Interviewer: The target is the bacterial 16S rRNA methyltransferase RsmD: MRITGGDFKGRTLFFPKGVKERPTSDFLRQALFNLLPPVAGKNFLDLFSGSGSVGLEAASRDACHVFLMEKSRKLSGVIRKNIQALSLNQKCTVINVDVEAGLRNLAGKNYCMDIVFADPPYNRNWLNIILACLSRYRVVDKEGVIVIQHSVKENYREYLPENIYQIKQRKYGENALTFFQGEWR

The starting design is a 70-residue minibinder: MSDEFDLNDPLLSEENREDARQVREDYGDTIAKAFAIYLKKNGGKIKIDSEKSLQEAVVRAVQEYLREQR

Backbone model:
């Protein structure tokens, strides 16, 4: 697993034995950053951070601040090791709680994100759960974008909150990157 | 006693209690709490007979839980 752009391009990220970065994940990460607006100077939220590869890529590309949310204590530790190895402690915040609790807390602190990314487990209706939480808890800037990686087979349109709408989608085999924007009061 | 994980609640069927444990494992404590609340409100009458119906119930439970947050 290797950072592909920005200040730390070419750096290999630490991850424990038995966790393997697949070529398809690297491909989708590159596709994501090609499709996103420039992240430099922006606040970035990685909702299902895993090893932190997406959030740390954003930090390498000069995001203003990166929030890495991960409920697993083990994986949160991995993310913290990588942050320390890259000297990104001032730019990155690890949030070690589940997505609902983390979004509620961020909204309570009035943080607004320019980009929210999520790569949840496939085929568990996480897309609908994430959108419900983002609809309820205002953490996305009025011009911000939400990007969710999901299976092309997932059905989400019947459950879209009224204040969140799809703006584009790109498909890569069985995977999709779907972009949303919203309106909050 | 935590009301989010009361697996002895007589308003829940034994199958719904097992479903609540599965939701906790797959989605975490907060979503399992939302799911248990949703099941109690419906008197344990929610019929879950497939993985798809379980996931649909979870989404509805989360939606209702979020509606009640201030």
């Amino acid at each position: 697993m290797r950072i592909t752009g920005g200040d730390f391009k070419g750096r290999t990220l630490f991850f424990p034995k038995g966790v393997k970065e697949r070529p398809t994940s690297d491909f989708l990460r590159q596709a994501l950053f090609n499709l996103l607006p420039p992240v430099a100077g922006k606040n970035f939220l990685d909702l299902f951070s895993g090893s932190g590869s997406v959030g740390l890529e954003a930090a390498s590309r000069d995001a203003c601040h990166v929030f890495l949310m991960e409920k697993s204590r083990k994986l949160s530790g991995v993310i913290r090791k990588n942050i320390q190895a890259l000297s990104l402690n001032q730019k990155c915040t690890v949030i070690n709680v589940d997505v609902e609790a983390g979004l509620r807390n961020l909204a309570g602190k009035n943080y607004c994100m320019d980009i929210v990314f999520a790569d949840p487990p496939y085929n568990r209706n996480w897309l609908n759960i994430i959108l419900a939480c983002l609809s309820r808890y205002r953490v996305v800037d009025k011009e911000g974008v939400i990007v969710i990686q999901h299976s092309v087979k997932e059905n989400y349109r019947e459950y879209l909150p009224e204040n969140i709408y799809q703006i584009k989608q790109r498909k890569y085999g069985e995977n999709a990157l779907t972009f949303f924007q919203g309106e909050w009061r | 006693m935590s009301d989010e994980f009361d697996l002895n609640d007589p308003l829940l069927s034994e199958e719904n209690r097992e479903d609540a444990r599965q939701v906790r494992e797959d989605y975490g404590d907060t979503i399992a709490k939302a799911f248990a609340i949703y099941l109690k409100k419906n008197g344990g009458k929610i019929k879950i007979d497939s993985e798809k119906s379980l996931q649909e119930a979870v989404v509805r439970a989360v939606q209702e839980y979020l509606r009640e947050q201030r």

Where do they meet?

Designer: The binder's first two helices lie against the target's D98, E100, R124 and W126. Its third runs from N123 past I129 and A132 to R136 and Y137. Every structure and outcome here is computed, not measured.

Interviewer: The first step makes two binder replacements, Y27→F and R70→A. Y27 hydrogen-bonds to the target's R124 backbone and rests against R124, W126 and I129, while R70's backbone bonds to R136. Is binding better or worse?

Designer: Much worse, the prediction says, with no reliable pose. Phenylalanine lacks tyrosine's hydrogen-bonding hydroxyl, which may matter, but either replacement could be responsible.

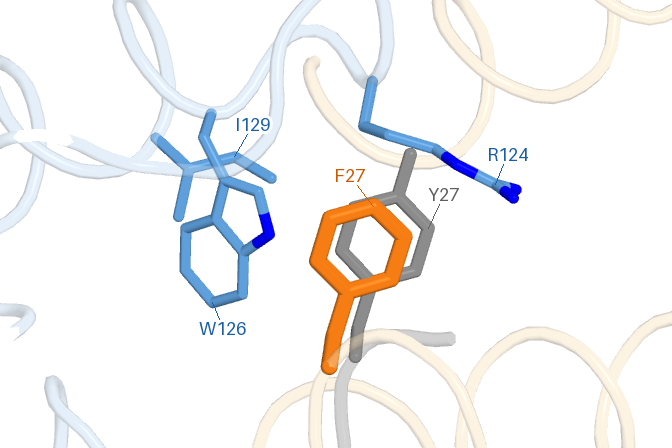
Y27→F beside the target's R124, W126 and I129, with the old side chain gray, the new one orange and target residues blue. Dashes in these pictures mark polar contacts in a single prediction; only those that persist from model to model count as bonds in the text.

Interviewer: In helix 3, L66 lies against the target's A132, C133, R136 and Y137. Does L66→Y impair binding?

Designer: No, predicted binding is about unchanged, so leucine stays. Tyrosine covers the same residues and hydrogen-bonds to E100, but loses the backbone bond to R136. The patch seems to accept a ring too.

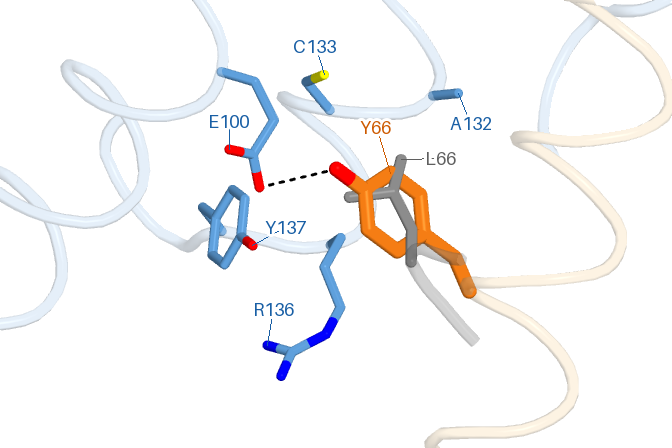
L66→Y with the target's E100, A132, C133, R136 and Y137.

Interviewer: Its neighbor Y65 only grazes the target's E100. Should Y65→D go into affinity maturation?

Designer: No, it is predicted to undermine binding. Aspartate puts a negative charge near E100, so repulsion is the likely cause.

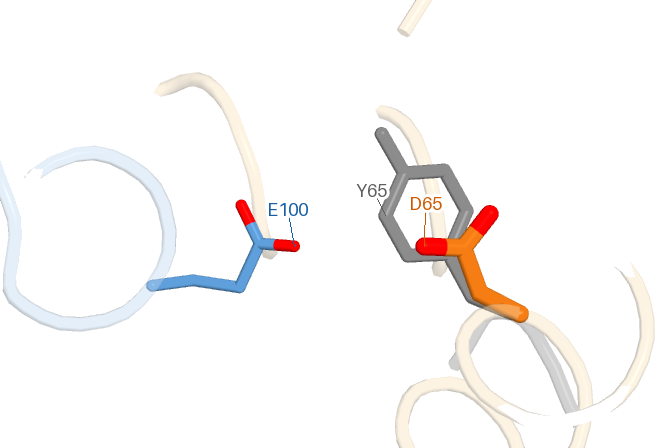
Y65→D near the target's E100.

Interviewer: Back at the leucine on the A132 patch, which way does L66→K move binding?

Designer: Far downward, most likely, and no convincing pose emerges. A positive charge probably suits neither the largely nonpolar patch nor the adjacent R136.

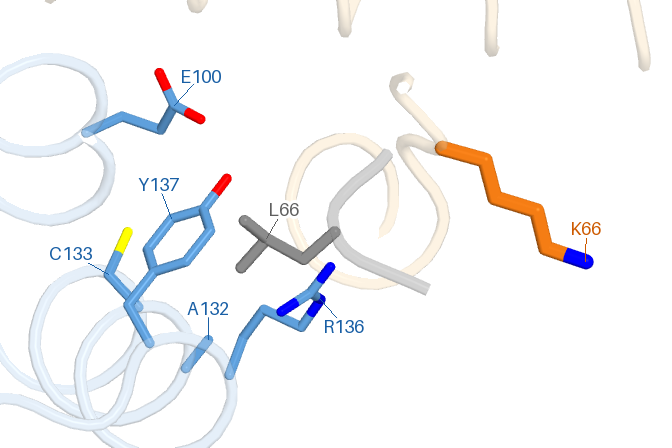
L66→K, overlaid on the earlier pose, with the target's A132, C133, R136 and Y137.

Interviewer: In helix 2, T30 hydrogen-bonds to the target's D98 and touches E100. Does T30→S weaken binding?

Designer: No, it improves predicted binding, and this becomes the working design. Serine hydrogen-bonds to E100 and, through its backbone, to D98. Shedding threonine's methyl may let the hydroxyl settle between these acids.

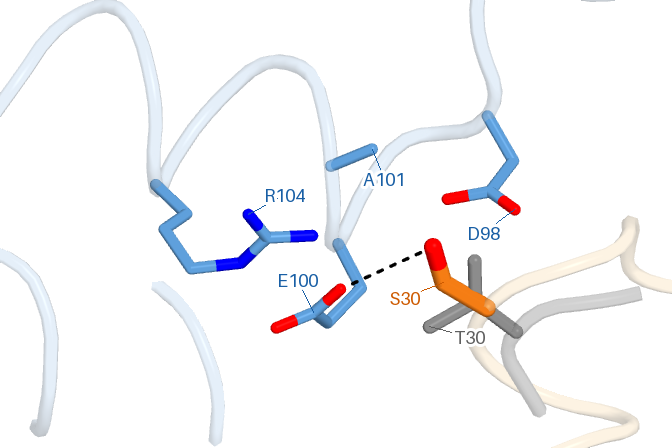
T30→S with the target's D98, E100, A101 and R104.

Interviewer: Next, E25→A with S30→D. E25's backbone bonds to the target's K71, and S30 holds D98 and E100. Is the pair worth including?

Designer: No, it is expected to undermine binding badly. A25 hardly reaches K71, D30 faces two like charges, and the binder's D29 loses its backbone bond to D98. Repulsion is plausible, though the replacements aren't separated.

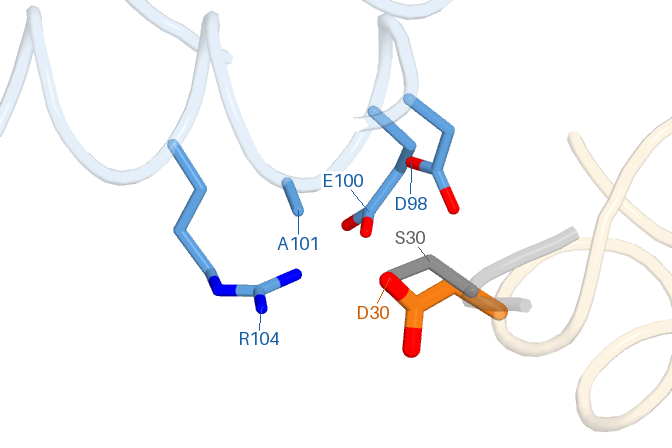
S30→D with the target's D98, E100, A101 and R104.

Interviewer: D26 only brushes the target's K71, R124 and W126. Is binding better or worse with D26→Y plus S30→Y, replacing the serine at D98 and E100?

Designer: Far worse, most likely. Y26 leans on R124 and Y30 on E100, but the hydrogen bonds from positions 29 and 30 disappear. I suspect the ring is too bulky at 30, though both replacements could contribute.

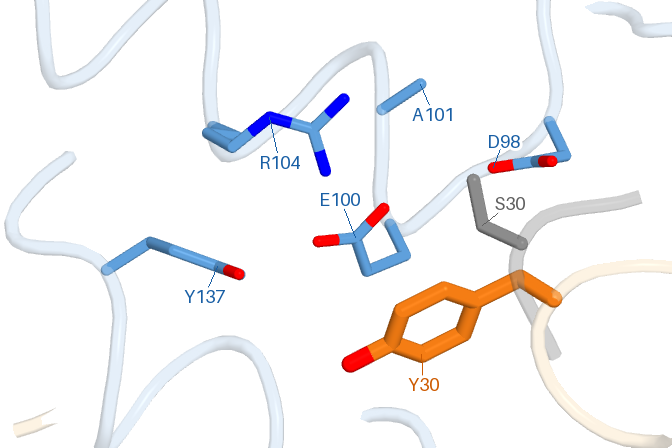
S30→Y with the target's D98, E100, R104 and Y137.

Interviewer: D26→H and Y65→D replace residues that lightly touch the target's R124 and E100, respectively. Do they impair binding?

Designer: Yes, predicted binding is impaired. H26 gains a hydrogen bond to R124, but D65 again sits near E100, and the binder's Q69 loses its bond to R136. Y65→D was unfavorable alone, so it may explain this.

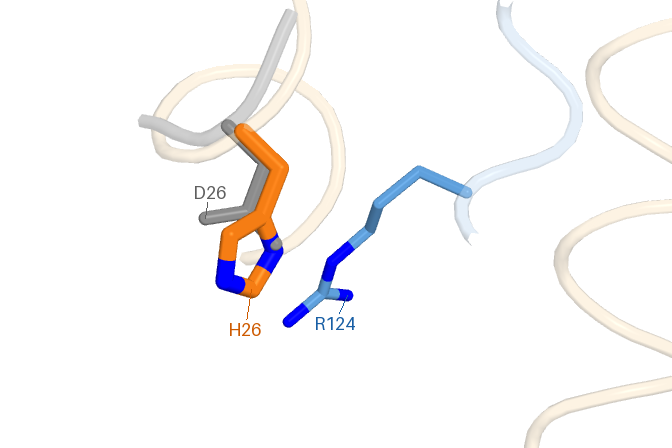
D26→H beside the target's R124.

Interviewer: Should E14→K with L66→P go forward? E14 has no lasting target contact, while L66 covers the A132 patch.

Designer: No, the computed loss of binding is large. K14 makes no steady contact either, while proline abandons the patch and barely reaches R136. It probably distorts helix 3, since Q69's bond to R136 also goes.

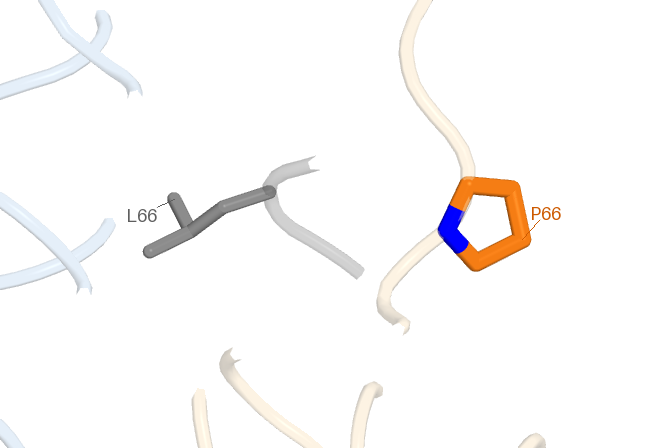
L66→P, with the old binder overlaid on the new pose and no target residue near enough to draw.

Interviewer: What happens to binding with Y27→F and S30→E, replacing the hydrogen-bond partners of the target's R124 and E100?

Designer: It is predicted to get much worse, without a dependable pose. Removing a hydroxyl and bringing an acid toward D98 and E100 could each hurt.

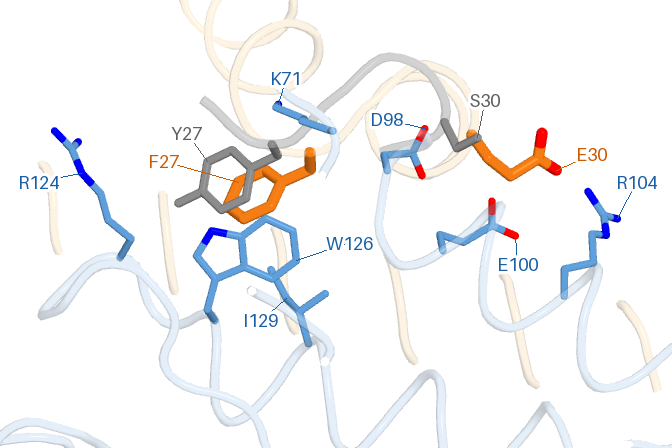
Y27→F and S30→E with the target's D98, E100, R124, W126 and I129.

Interviewer: Does D26→N alone, at the fringe of the target's K71, R124 and W126, harm binding?

Designer: No, modelled binding is left intact. Asparagine makes the same faint contacts, so the charge seems dispensable. The working design keeps D26.

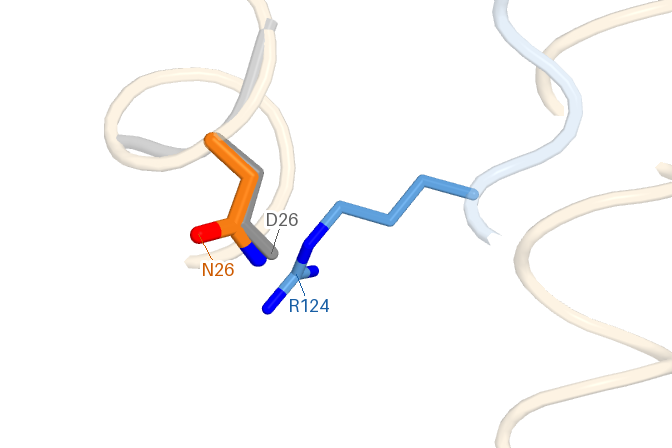
D26→N beside the target's R124.

Interviewer: Would you include E25→R with Y27→F? E25's backbone holds the target's K71, and Y27 bonds to R124.

Designer: No, predicted binding falls. R25 keeps the backbone bond, and F27 still meets W126 and I129 but lets go of R124. Every variant with F27 has fared worse, which implicates the hydroxyl, although that replacement never appears alone.

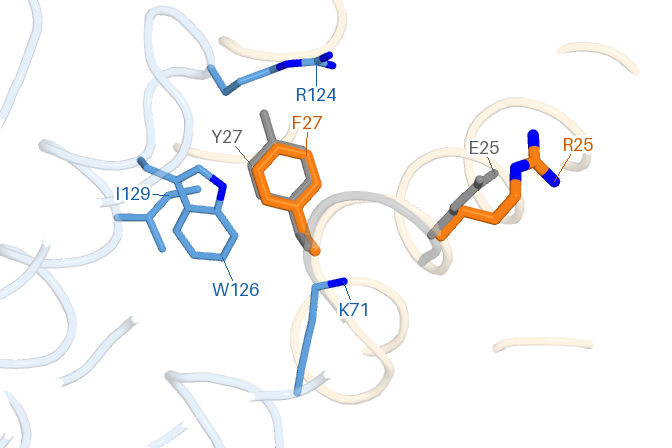
E25→R and Y27→F with the target's K71, R124, W126 and I129.

Interviewer: Is binding better or worse when D26→F replaces that loosely touching aspartate?

Designer: Most likely neither, so it isn't kept. The ring rests on the target's R124, apparently too peripherally to help.

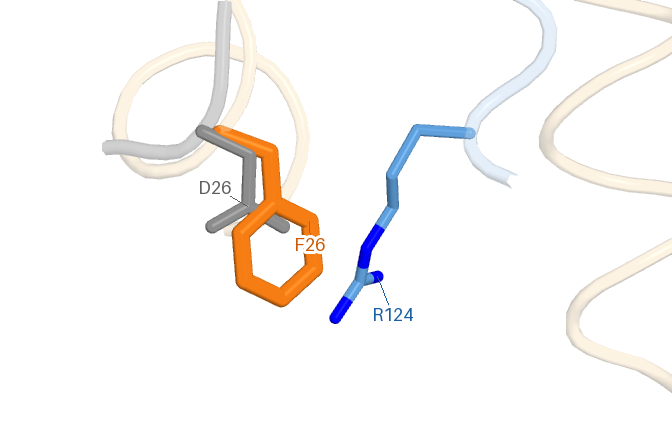
D26→F beside the target's R124.

Interviewer: The loop residue G28 skims the target's K71 and D98, and R60 in helix 3 skims Y159. Do G28→S and R60→K impair binding?

Designer: No, predicted binding holds level, and neither is adopted. S28 hydrogen-bonds to D98 and K60 lies against Y159, but the binder's D29 loses its bond to D98. Gains and losses may cancel.

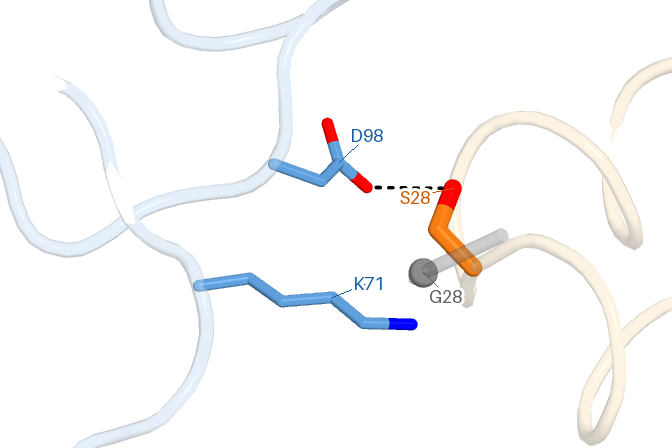
G28→S with the target's K71 and D98.

Interviewer: In the working design, Q63 scarcely touches the target's Y159, and R70 scarcely touches R136. Should Q63→I with R70→Q go in?

Designer: Yes, they boost predicted binding, and both join S30 in the working design. I63 packs against Y159, Q70 against R136, and the binder's R60 gains a hydrogen bond to Y159. A nonpolar side chain plausibly suits the aromatic ring, and glutamine removes a positive charge near R136. Neither can take sole credit.

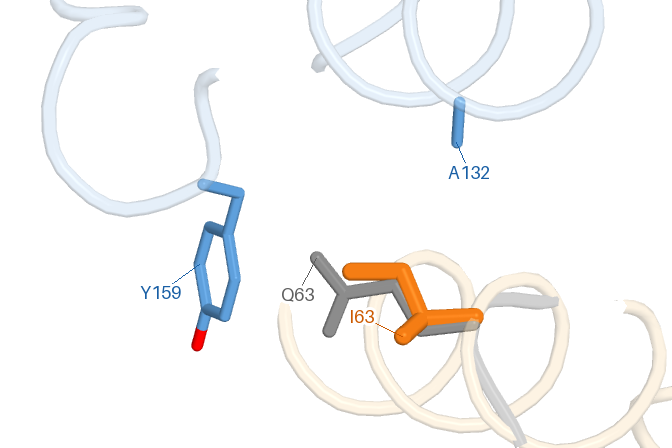
Q63→I with the target's A132 and Y159.

Interviewer: D26 still only brushes the target's K71, R124 and W126. Does D26→N make this design bind better or worse?

Designer: Neither, in the prediction. Asparagine now rests on R124, but contact from this position again seems to add little, and D26 stays.

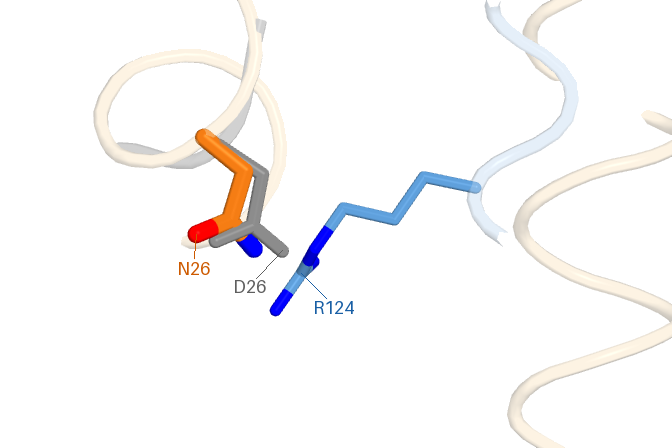
D26→N near the target's R124.

Interviewer: In helix 3, E56 hydrogen-bonds to the target's Y159. Does E56→N impair binding?

Designer: No, computed binding is about the same, so E56 remains. Asparagine bonds to N125 instead, probably an even trade.

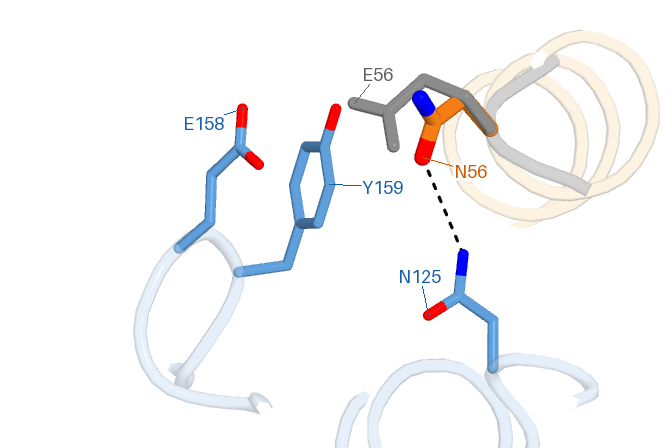
E56→N with the target's N125, E158 and Y159.

Interviewer: Which design is best overall?

Designer: The one carrying T30→S, Q63→I and R70→Q: MSDEFDLNDPLLSEENREDARQVREDYGDSIAKAFAIYLKKNGGKIKIDSEKSLQEAVVRAVIEYLREQQ

It is predicted to bind far better than the start, with a confidently modelled interface.

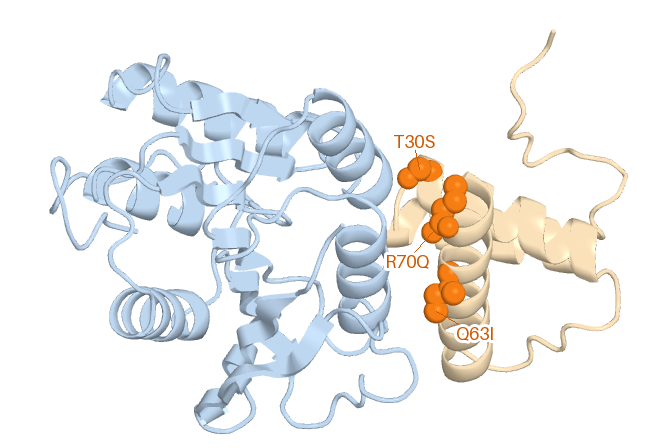
The final complex, target pale blue and binder pale orange, with side chains that differ from the start as orange spheres.

Interviewer: What does this target want from a binder?

Designer: The predictions favor a small, neutral hydroxyl at binder position 30, facing the target's D98 and E100. They favor tyrosine at 27, bonding to R124's backbone and covering W126 and I129, and a large uncharged residue, leucine or tyrosine, at 66 on the A132 patch. Isoleucine at 63 against Y159 and glutamine at 70 beside R136 are favored as a pair. The binder's E51 salt bridge to R124 and its I31, Q55 and V59 contacts persist, but are untested. Positions 26 and 56 look tolerant, and extra contacts there bring no clear gain.

The predictions disfavor aspartate at 65 and lysine at 66. From paired replacements, they also argue against acids or bulk at 30, proline at 66 and losing the hydroxyl at 27.